# Editing a nanobody against the methyltransferase TrmO

An aspartate lies beside a glycine in a surface loop of the target, the tRNA (N6-threonylcarbamoyladenosine(37)-N6)-methyltransferase TrmO from Methanobacteriaceae. The binder is a nanobody.

Target sequence: MKSNLRDIMDEEIIFRPIGYVQSPYDDVDNMPKSTRQSGDVEAKMIINEEYIESMSSMKAGEEYMVLFYFHKSKGFKQRVPFMGNGPIKGLFSTHAPNRPNPIGVSTIRIKEIDGNVITFTGVDMLDGTPVLDIKDIL

Starting nanobody: QVQLVESGGGLVQAGGSLRLSCVVSGSVSNVYKMGWYRQAPGKQRELVAAIYSNGNTLYVDSVKGRFTISKDNAKKTVYLQMNSLKPEDTADYFCNLKLGPIGEDDVWGQGTQVTVSS

Predicted complex (target, then binder):
């Protein structure tokens, strides 16, 4: 029993990006602290063309959840200041990008879809950010 | 070895126009994006406009509708057409070339000064 759990924990789980973000934010220091602070800033999400049919129900004006990889994240601490300057919390009670698996999640609003290119607002991703998945908002 | 040489800066009255050019010399492949950045005295360098290898463009809000980035692959040149210039646009303008979306492989030009008088 114990060896089955350790075998599972030793497995690597490999994700392949479905696309990437083209964003005006190319430096962590210039990033908004939250999606609310990004306002009307627009970015583009370039989806690999093999997934165009998966985009077929997406429409301008709708909100979607985007899961992405913090590709410039290095290491992590188990306790961090909430939102950079608030009370210290355990990492999993925060959205800090430095995590064991640096997966980010954000809600975006679609402005336009042109082929495999989604123009959106709610941008809190660096330029070049790999997109892992997209889900509707329930 | 890749080098970027900017030109086209100068002194212009508010409301005027300038066209900046950035010529890429040397052998380069797999360009991810090229961009224009600016730095005013006492401020951090900021993105102005970018053009990606797939032709997509992005602009910061302060220049949307006034500035246009474009490229000429045959001439290995990226342009920034700056219209309706304001004193707030006064800065050193730098061309940048990035080889990949991940990593730190940037090439910078030495810059060209733009001064907008009121």

Every structure and outcome here is a model's prediction, presumably a reasonable guess but never a measurement. Numbering runs sequentially along each chain and follows no antibody scheme. Each step edits the parent, the best design so far. Residues belong to the nanobody unless identified as the target's.

## Step 1: Y52F and N54I

Both edits remove polar groups from CDR2. The parent cannot be placed reliably on the target, so its contacts are unknown. With only these differences, would predicted binding stay the same?

Result: No, it would decrease. The variant's placement is also uncertain, leaving no contacts to explain why.

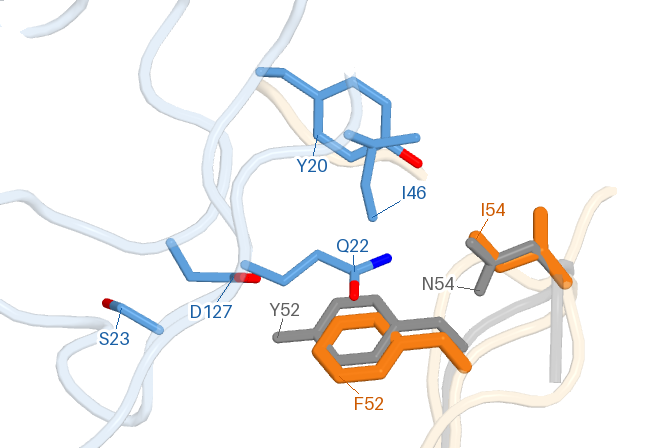
Y52F and N54I near target Y20, Q22 and D127, with old side chains gray, new ones orange and target residues blue. Here and below, any dashes link polar atoms that lie close in one sampled model; the text counts only contacts that most of the models share.

## Step 2: Y52G and P101A

These edits remove a CDR2 ring and a rigid CDR3 proline, neither with known partners. Which way does predicted affinity move?

Result: Downward. No dependable pose emerges. Looser loops could be responsible, but that is conjecture.

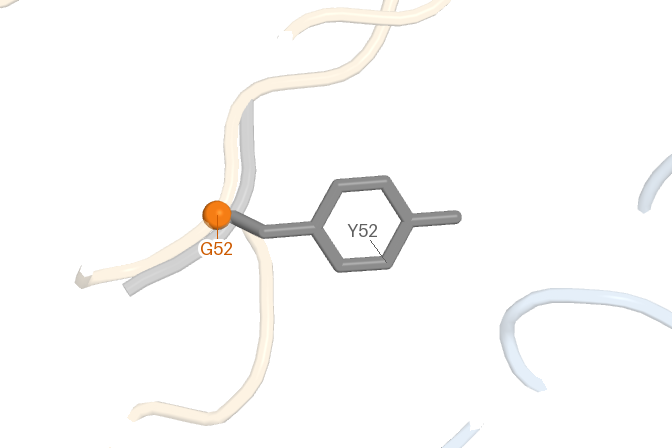
Y52G, with the old binder laid onto the new pose and no target residue close enough to draw.

## Step 3: Y32G, Y52G, L58V and P101A

Four side chains shrink across all three CDRs, their contacts unknown. What is the predicted effect on binding?

Result: Negative. The pose stays unresolved, and no single edit can be blamed.

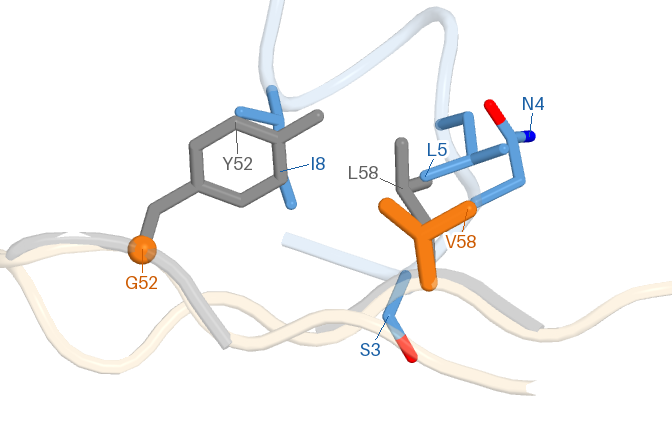
L58V and Y52G near target S3, N4, L5 and I8, with the old binder laid onto the new pose.

## Step 4: Y52T

Threonine keeps a hydroxyl but gives up the ring and reach of Y52, whose partners are unknown. Claim: this variant binds better in the model. Agree?

Result: Disagree; it is predicted to bind worse. Again there is no trustworthy interface to interpret.

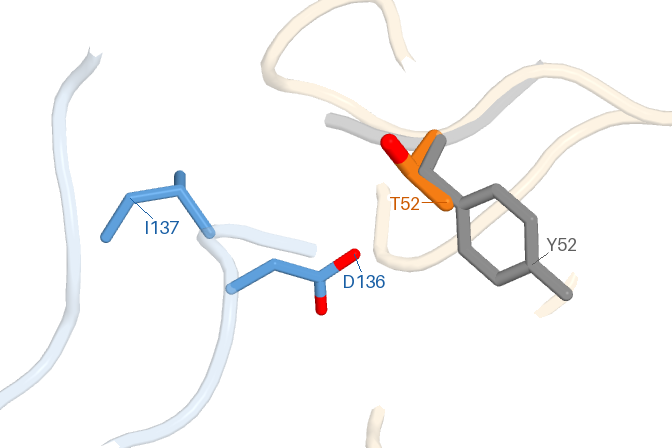
Y52T near target D136 and I137, with the old binder laid onto the new pose.

## Step 5: E104M

A CDR3 glutamate with no established contacts becomes uncharged methionine. Is the prediction better, worse or a tie?

Result: Worse. Without a settled pose the cause is unclear, and the starting design remains the parent.

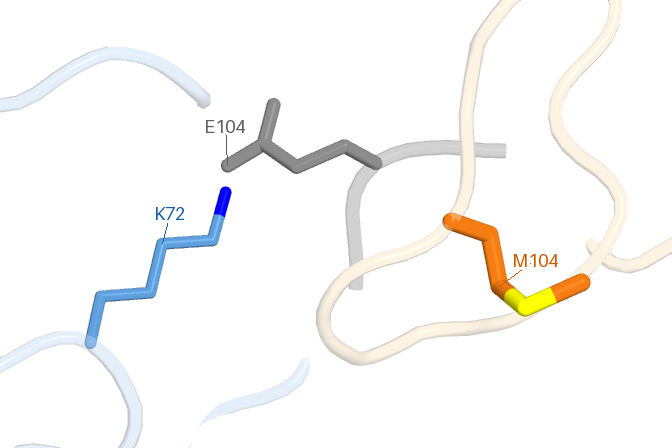
E104M near target K72.

## Step 6: N54D and L58V

CDR2 gains a negative charge and a shorter hydrophobic side chain, at positions with no known partners. Does this compromise predicted binding?

Result: It doesn't; it strengthens it. A credible pose appears, with D54 hydrogen-bonding to target Q22 and V58 resting against target Q22 and P24. A carboxylate is a good acceptor for glutamine's amide, though neither edit is tested alone here. Both carry forward.

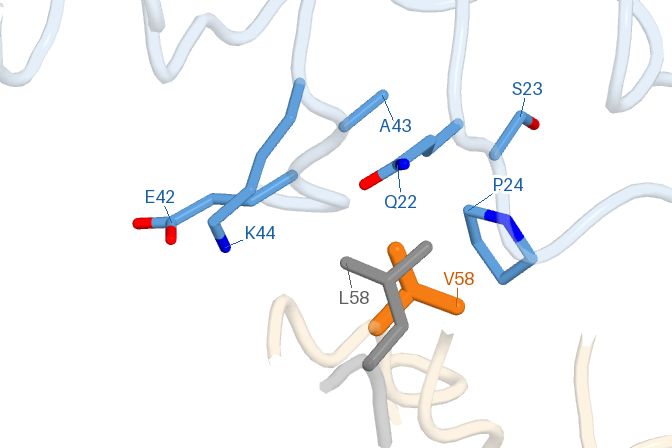
L58V near target Q22, S23, P24 and K44.

## Step 7: Y52H

Y52 now lies against target Q22 and D127, hydrogen-bonding to D127 and the backbone of target S23. With histidine as the only difference, would predicted binding hold steady?

Result: No, it would fall sharply, and the pose becomes unreliable. The shorter histidine probably cannot reach the partners that tyrosine does.

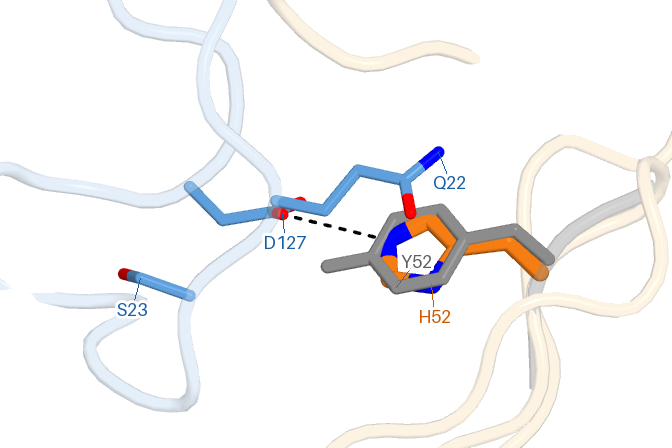
Y52H near target Q22, S23 and D127.

## Step 8: Y32N and P101W

Y32 in CDR1 contacts target Y20 and D127 and hydrogen-bonds to the latter. P101 only grazes target H71, D127 and G128. Where does predicted affinity go?

Result: Steeply downward, with no clear pose left. Asparagine may offer too little surface, tryptophan may crowd CDR3, or both.

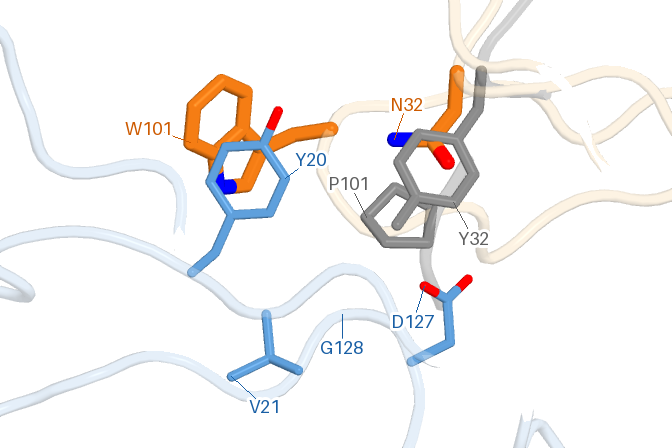
Y32N and P101W near target Y20, V21, D127 and G128.

## Step 9: Y32W and I102T

Y32 still meets target Y20 and D127, while I102 in CDR3 leans on target H71. What is the effect on modelled binding?

Result: Positive, and both edits carry forward. W32 keeps the hydrogen bond to target D127 and spreads across target Y20, V21, Q22, D127 and G128. The broader ring plausibly covers more surface while still offering a donor. T102 touches target H71 and P130, and P101 settles against target Y20 and G128.

The edits share the credit, and there are apparent costs. K98 approaches the like-charged target K72, L47 leaves target P24, and T57 loses a backbone hydrogen bond with target K44.

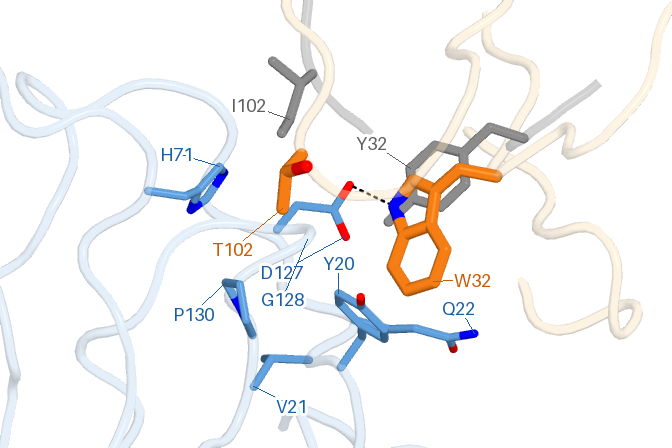
Y32W and I102T near target Y20, H71, D127, G128 and P130.

## Step 10: V58L

V58 touches target P24, and this edit restores the original leucine. Claim: the variant is the better predicted binder. Agree?

Result: Agree, and it becomes the parent. L58 reaches both S23 and P24 of the target. K98 leaves target K72 to form a salt bridge and a backbone hydrogen bond with target D127, while framework Y37 packs against target D26. The longer side chain seems to seat the whole nanobody better. This hints that N54D drove step 6, although the background has since changed.

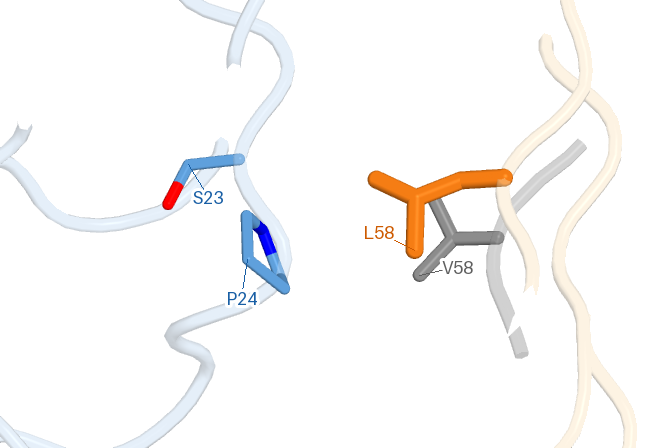
V58L near target S23 and P24.

## Step 11: P101S

P101 sits against target Y20 and G128, and serine is more polar and flexible. Better, worse or a tie in the model?

Result: Worse. S101 holds no lasting contact, W32 slips off target V21 and Q22, and K98 loses its hydrogen bond to the target D127 backbone. Proline probably supplies both a packing surface and a loop shape that supports its neighbours.

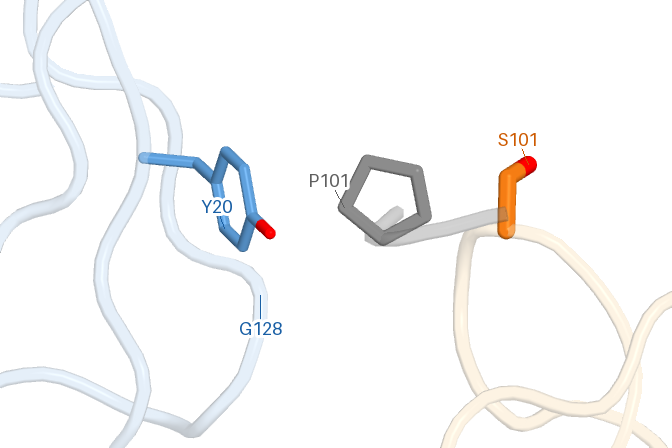
P101S near target Y20 and G128.

## Step 12: N56S

N56 in CDR2 hydrogen-bonds to target Q22 and lies along target K44. Does serine compromise predicted binding?

Result: Yes, it does. S56 keeps the hydrogen bond but loses contact with target K44, suggesting that asparagine's extra size matters.

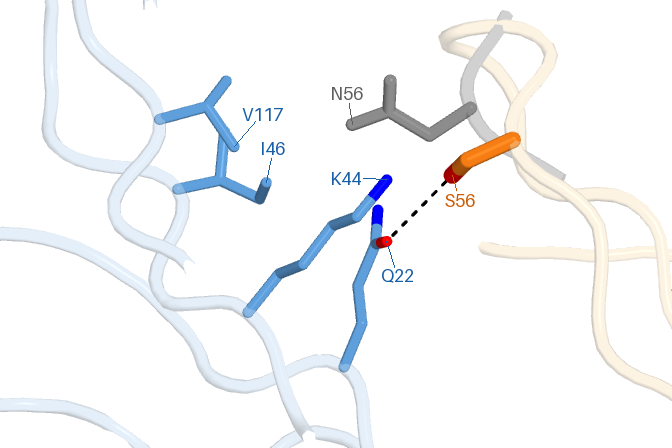
N56S near target Q22 and K44.

## Step 13: N30S, M34Y, G103S and E104D

N30 and M34 in CDR1 and G103 in CDR3 have no persistent target contacts, and E104 just brushes target K72. Would these edits leave predicted binding unchanged?

Result: No, it would increase, and all four carry forward. D104 forms a salt bridge with target K72, which S103 lightly touches. S30 and Y34 make no lasting contact. The shorter acid may hold its charge in a better spot, but the gain cannot be assigned to one edit.

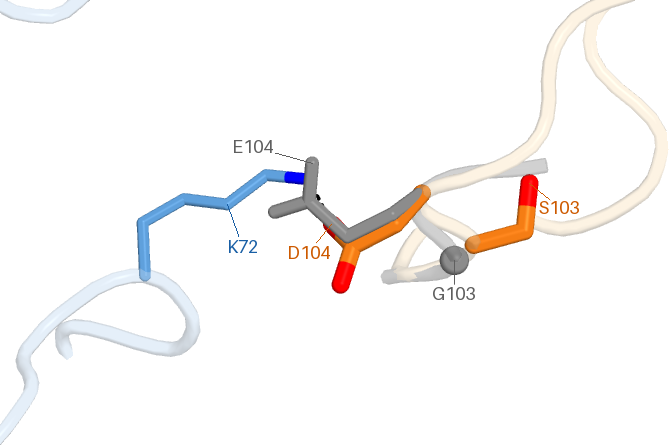
E104D and G103S near target K72.

## Step 14: L58V and T102S

L58 contacts target S23 and P24, and T102 contacts target H71 and P130. Each edit removes one carbon. Which way does computed affinity move?

Result: Far downward. V58 only skims target Q22, S23 and P24, and S102 keeps target H71 but loses P130. K98 gives up its salt bridge and hydrogen bond with target D127 and returns toward target K72. That reverses the shift in step 10 and implicates valine, though serine may add to the loss.

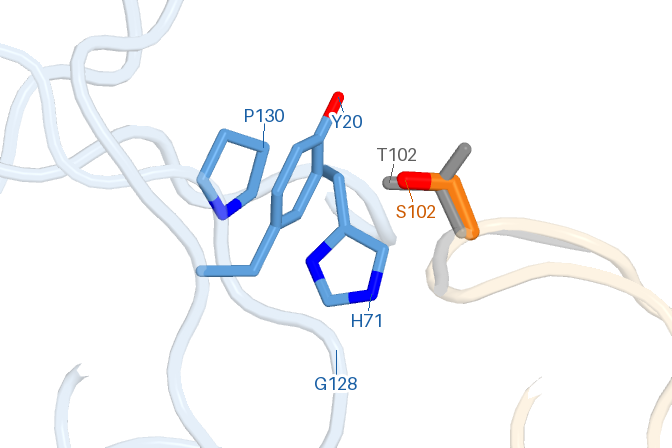
T102S near target Y20, H71, G128 and P130.

## Step 15: P101K and D104Y

P101 rests on target Y20 and G128, and D104 pairs with target K72. What is the expected effect on binding?

Result: Negative. K101 makes only glancing contact with target Y20, D127 and G128, and Y104 trades the salt bridge for a faint touch. W32 loses target V21, K98 loses its backbone hydrogen bond, and L58 shifts from target P24 toward Q22 and K44. Y52 regains its bond to the target S23 backbone, apparently too little to offset losing the proline and the acid.

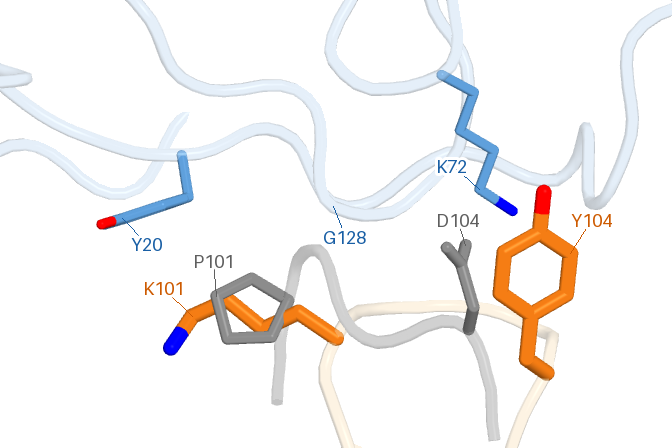
P101K and D104Y near target Y20, K72 and G128.

## Step 16: Y52E

Y52 packs against target Q22 and D127 and hydrogen-bonds to D127. Claim: glutamate makes a better binder in the model. Agree?

Result: Disagree; predicted binding is far worse, and the pose is no longer dependable. The edit removes a ring and a donor, and would likely set one negative charge against another at target D127.

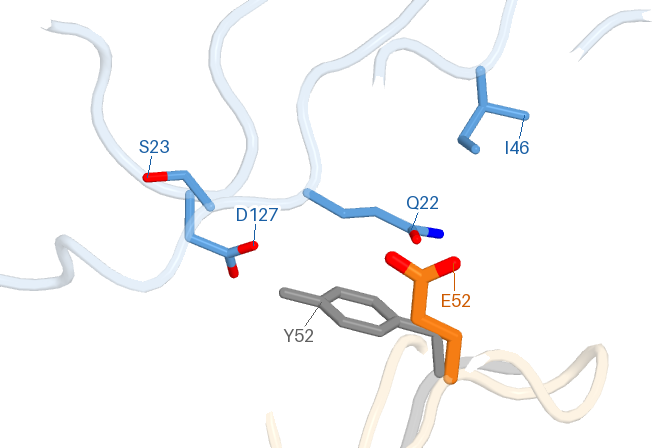
Y52E near target Q22, S23 and D127, with the variant laid onto the earlier design's pose.

## Step 17: W32Q and T102N

W32 covers the target patch around Y20 and D127, and T102 touches target H71 and P130. Both become amides. Is the prediction better, worse or a tie?

Result: Worse, by a wide margin. Q32 scarcely reaches target D127, N102 has no stable partner, and the nanobody shifts. K33 loses its packing against target D127, and K98 loses its bonds to it. New contacts, including a salt bridge from K64 to target E42, do not compensate. The amides probably lack the packing surface these positions need, though their effects are not separated.

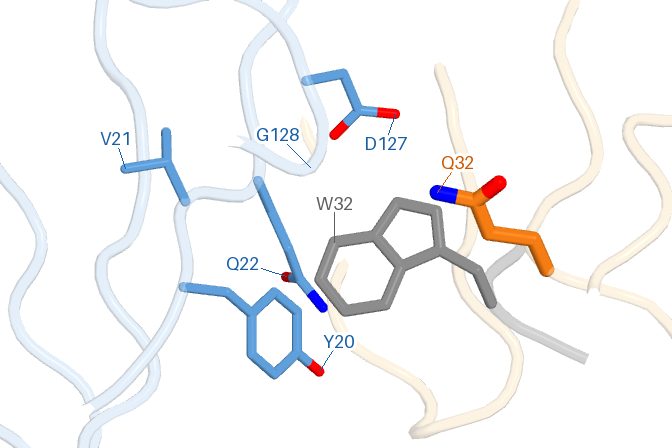
W32Q near target Y20, V21, Q22, D127 and G128.

## What this target wants

The best design comes from step 13 and carries N30S, Y32W, M34Y, N54D, I102T, G103S and E104D. It is predicted to bind far better than the start, with moderate confidence in its interface.

Final nanobody: QVQLVESGGGLVQAGGSLRLSCVVSGSVSSVWKYGWYRQAPGKQRELVAAIYSDGNTLYVDSVKGRFTISKDNAKKTVYLQMNSLKPEDTADYFCNLKLGPTSDDDVWGQGTQVTVSS

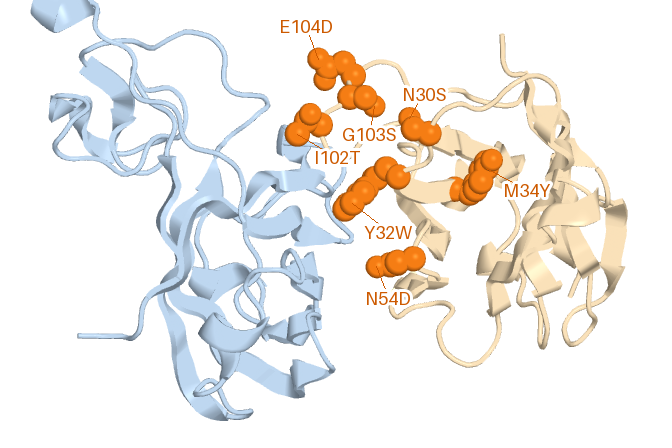
The whole final complex, with the target pale blue, the binder pale orange and side chains that differ from the start as orange spheres.

The predictions favor surrounding target D127 with hydrogen-bond donors and positive charge. Large aromatics, W32 and Y52, pack and hydrogen-bond there, while K33 and K98 form salt bridges. K33 and Y37 also engage target D26, although these two and K98 are never edited.

Around that centre, the model favors polar D54 and N56 at target Q22, and leucine at 58 on target S23 and P24, with L47 also touching P24. In CDR3 it favors proline at 101 against target Y20 and G128, threonine at 102 against target H71 and P130, and aspartate at 104 facing target K72.

The predictions argue against replacing Y52, especially with histidine or an acid, and against shortening N56, giving up P101 or returning to valine at 58 in this interface. On the evidence of paired edits, they also disfavor smaller amides at 32, serine or asparagine at 102, and losing the negative charge at 104.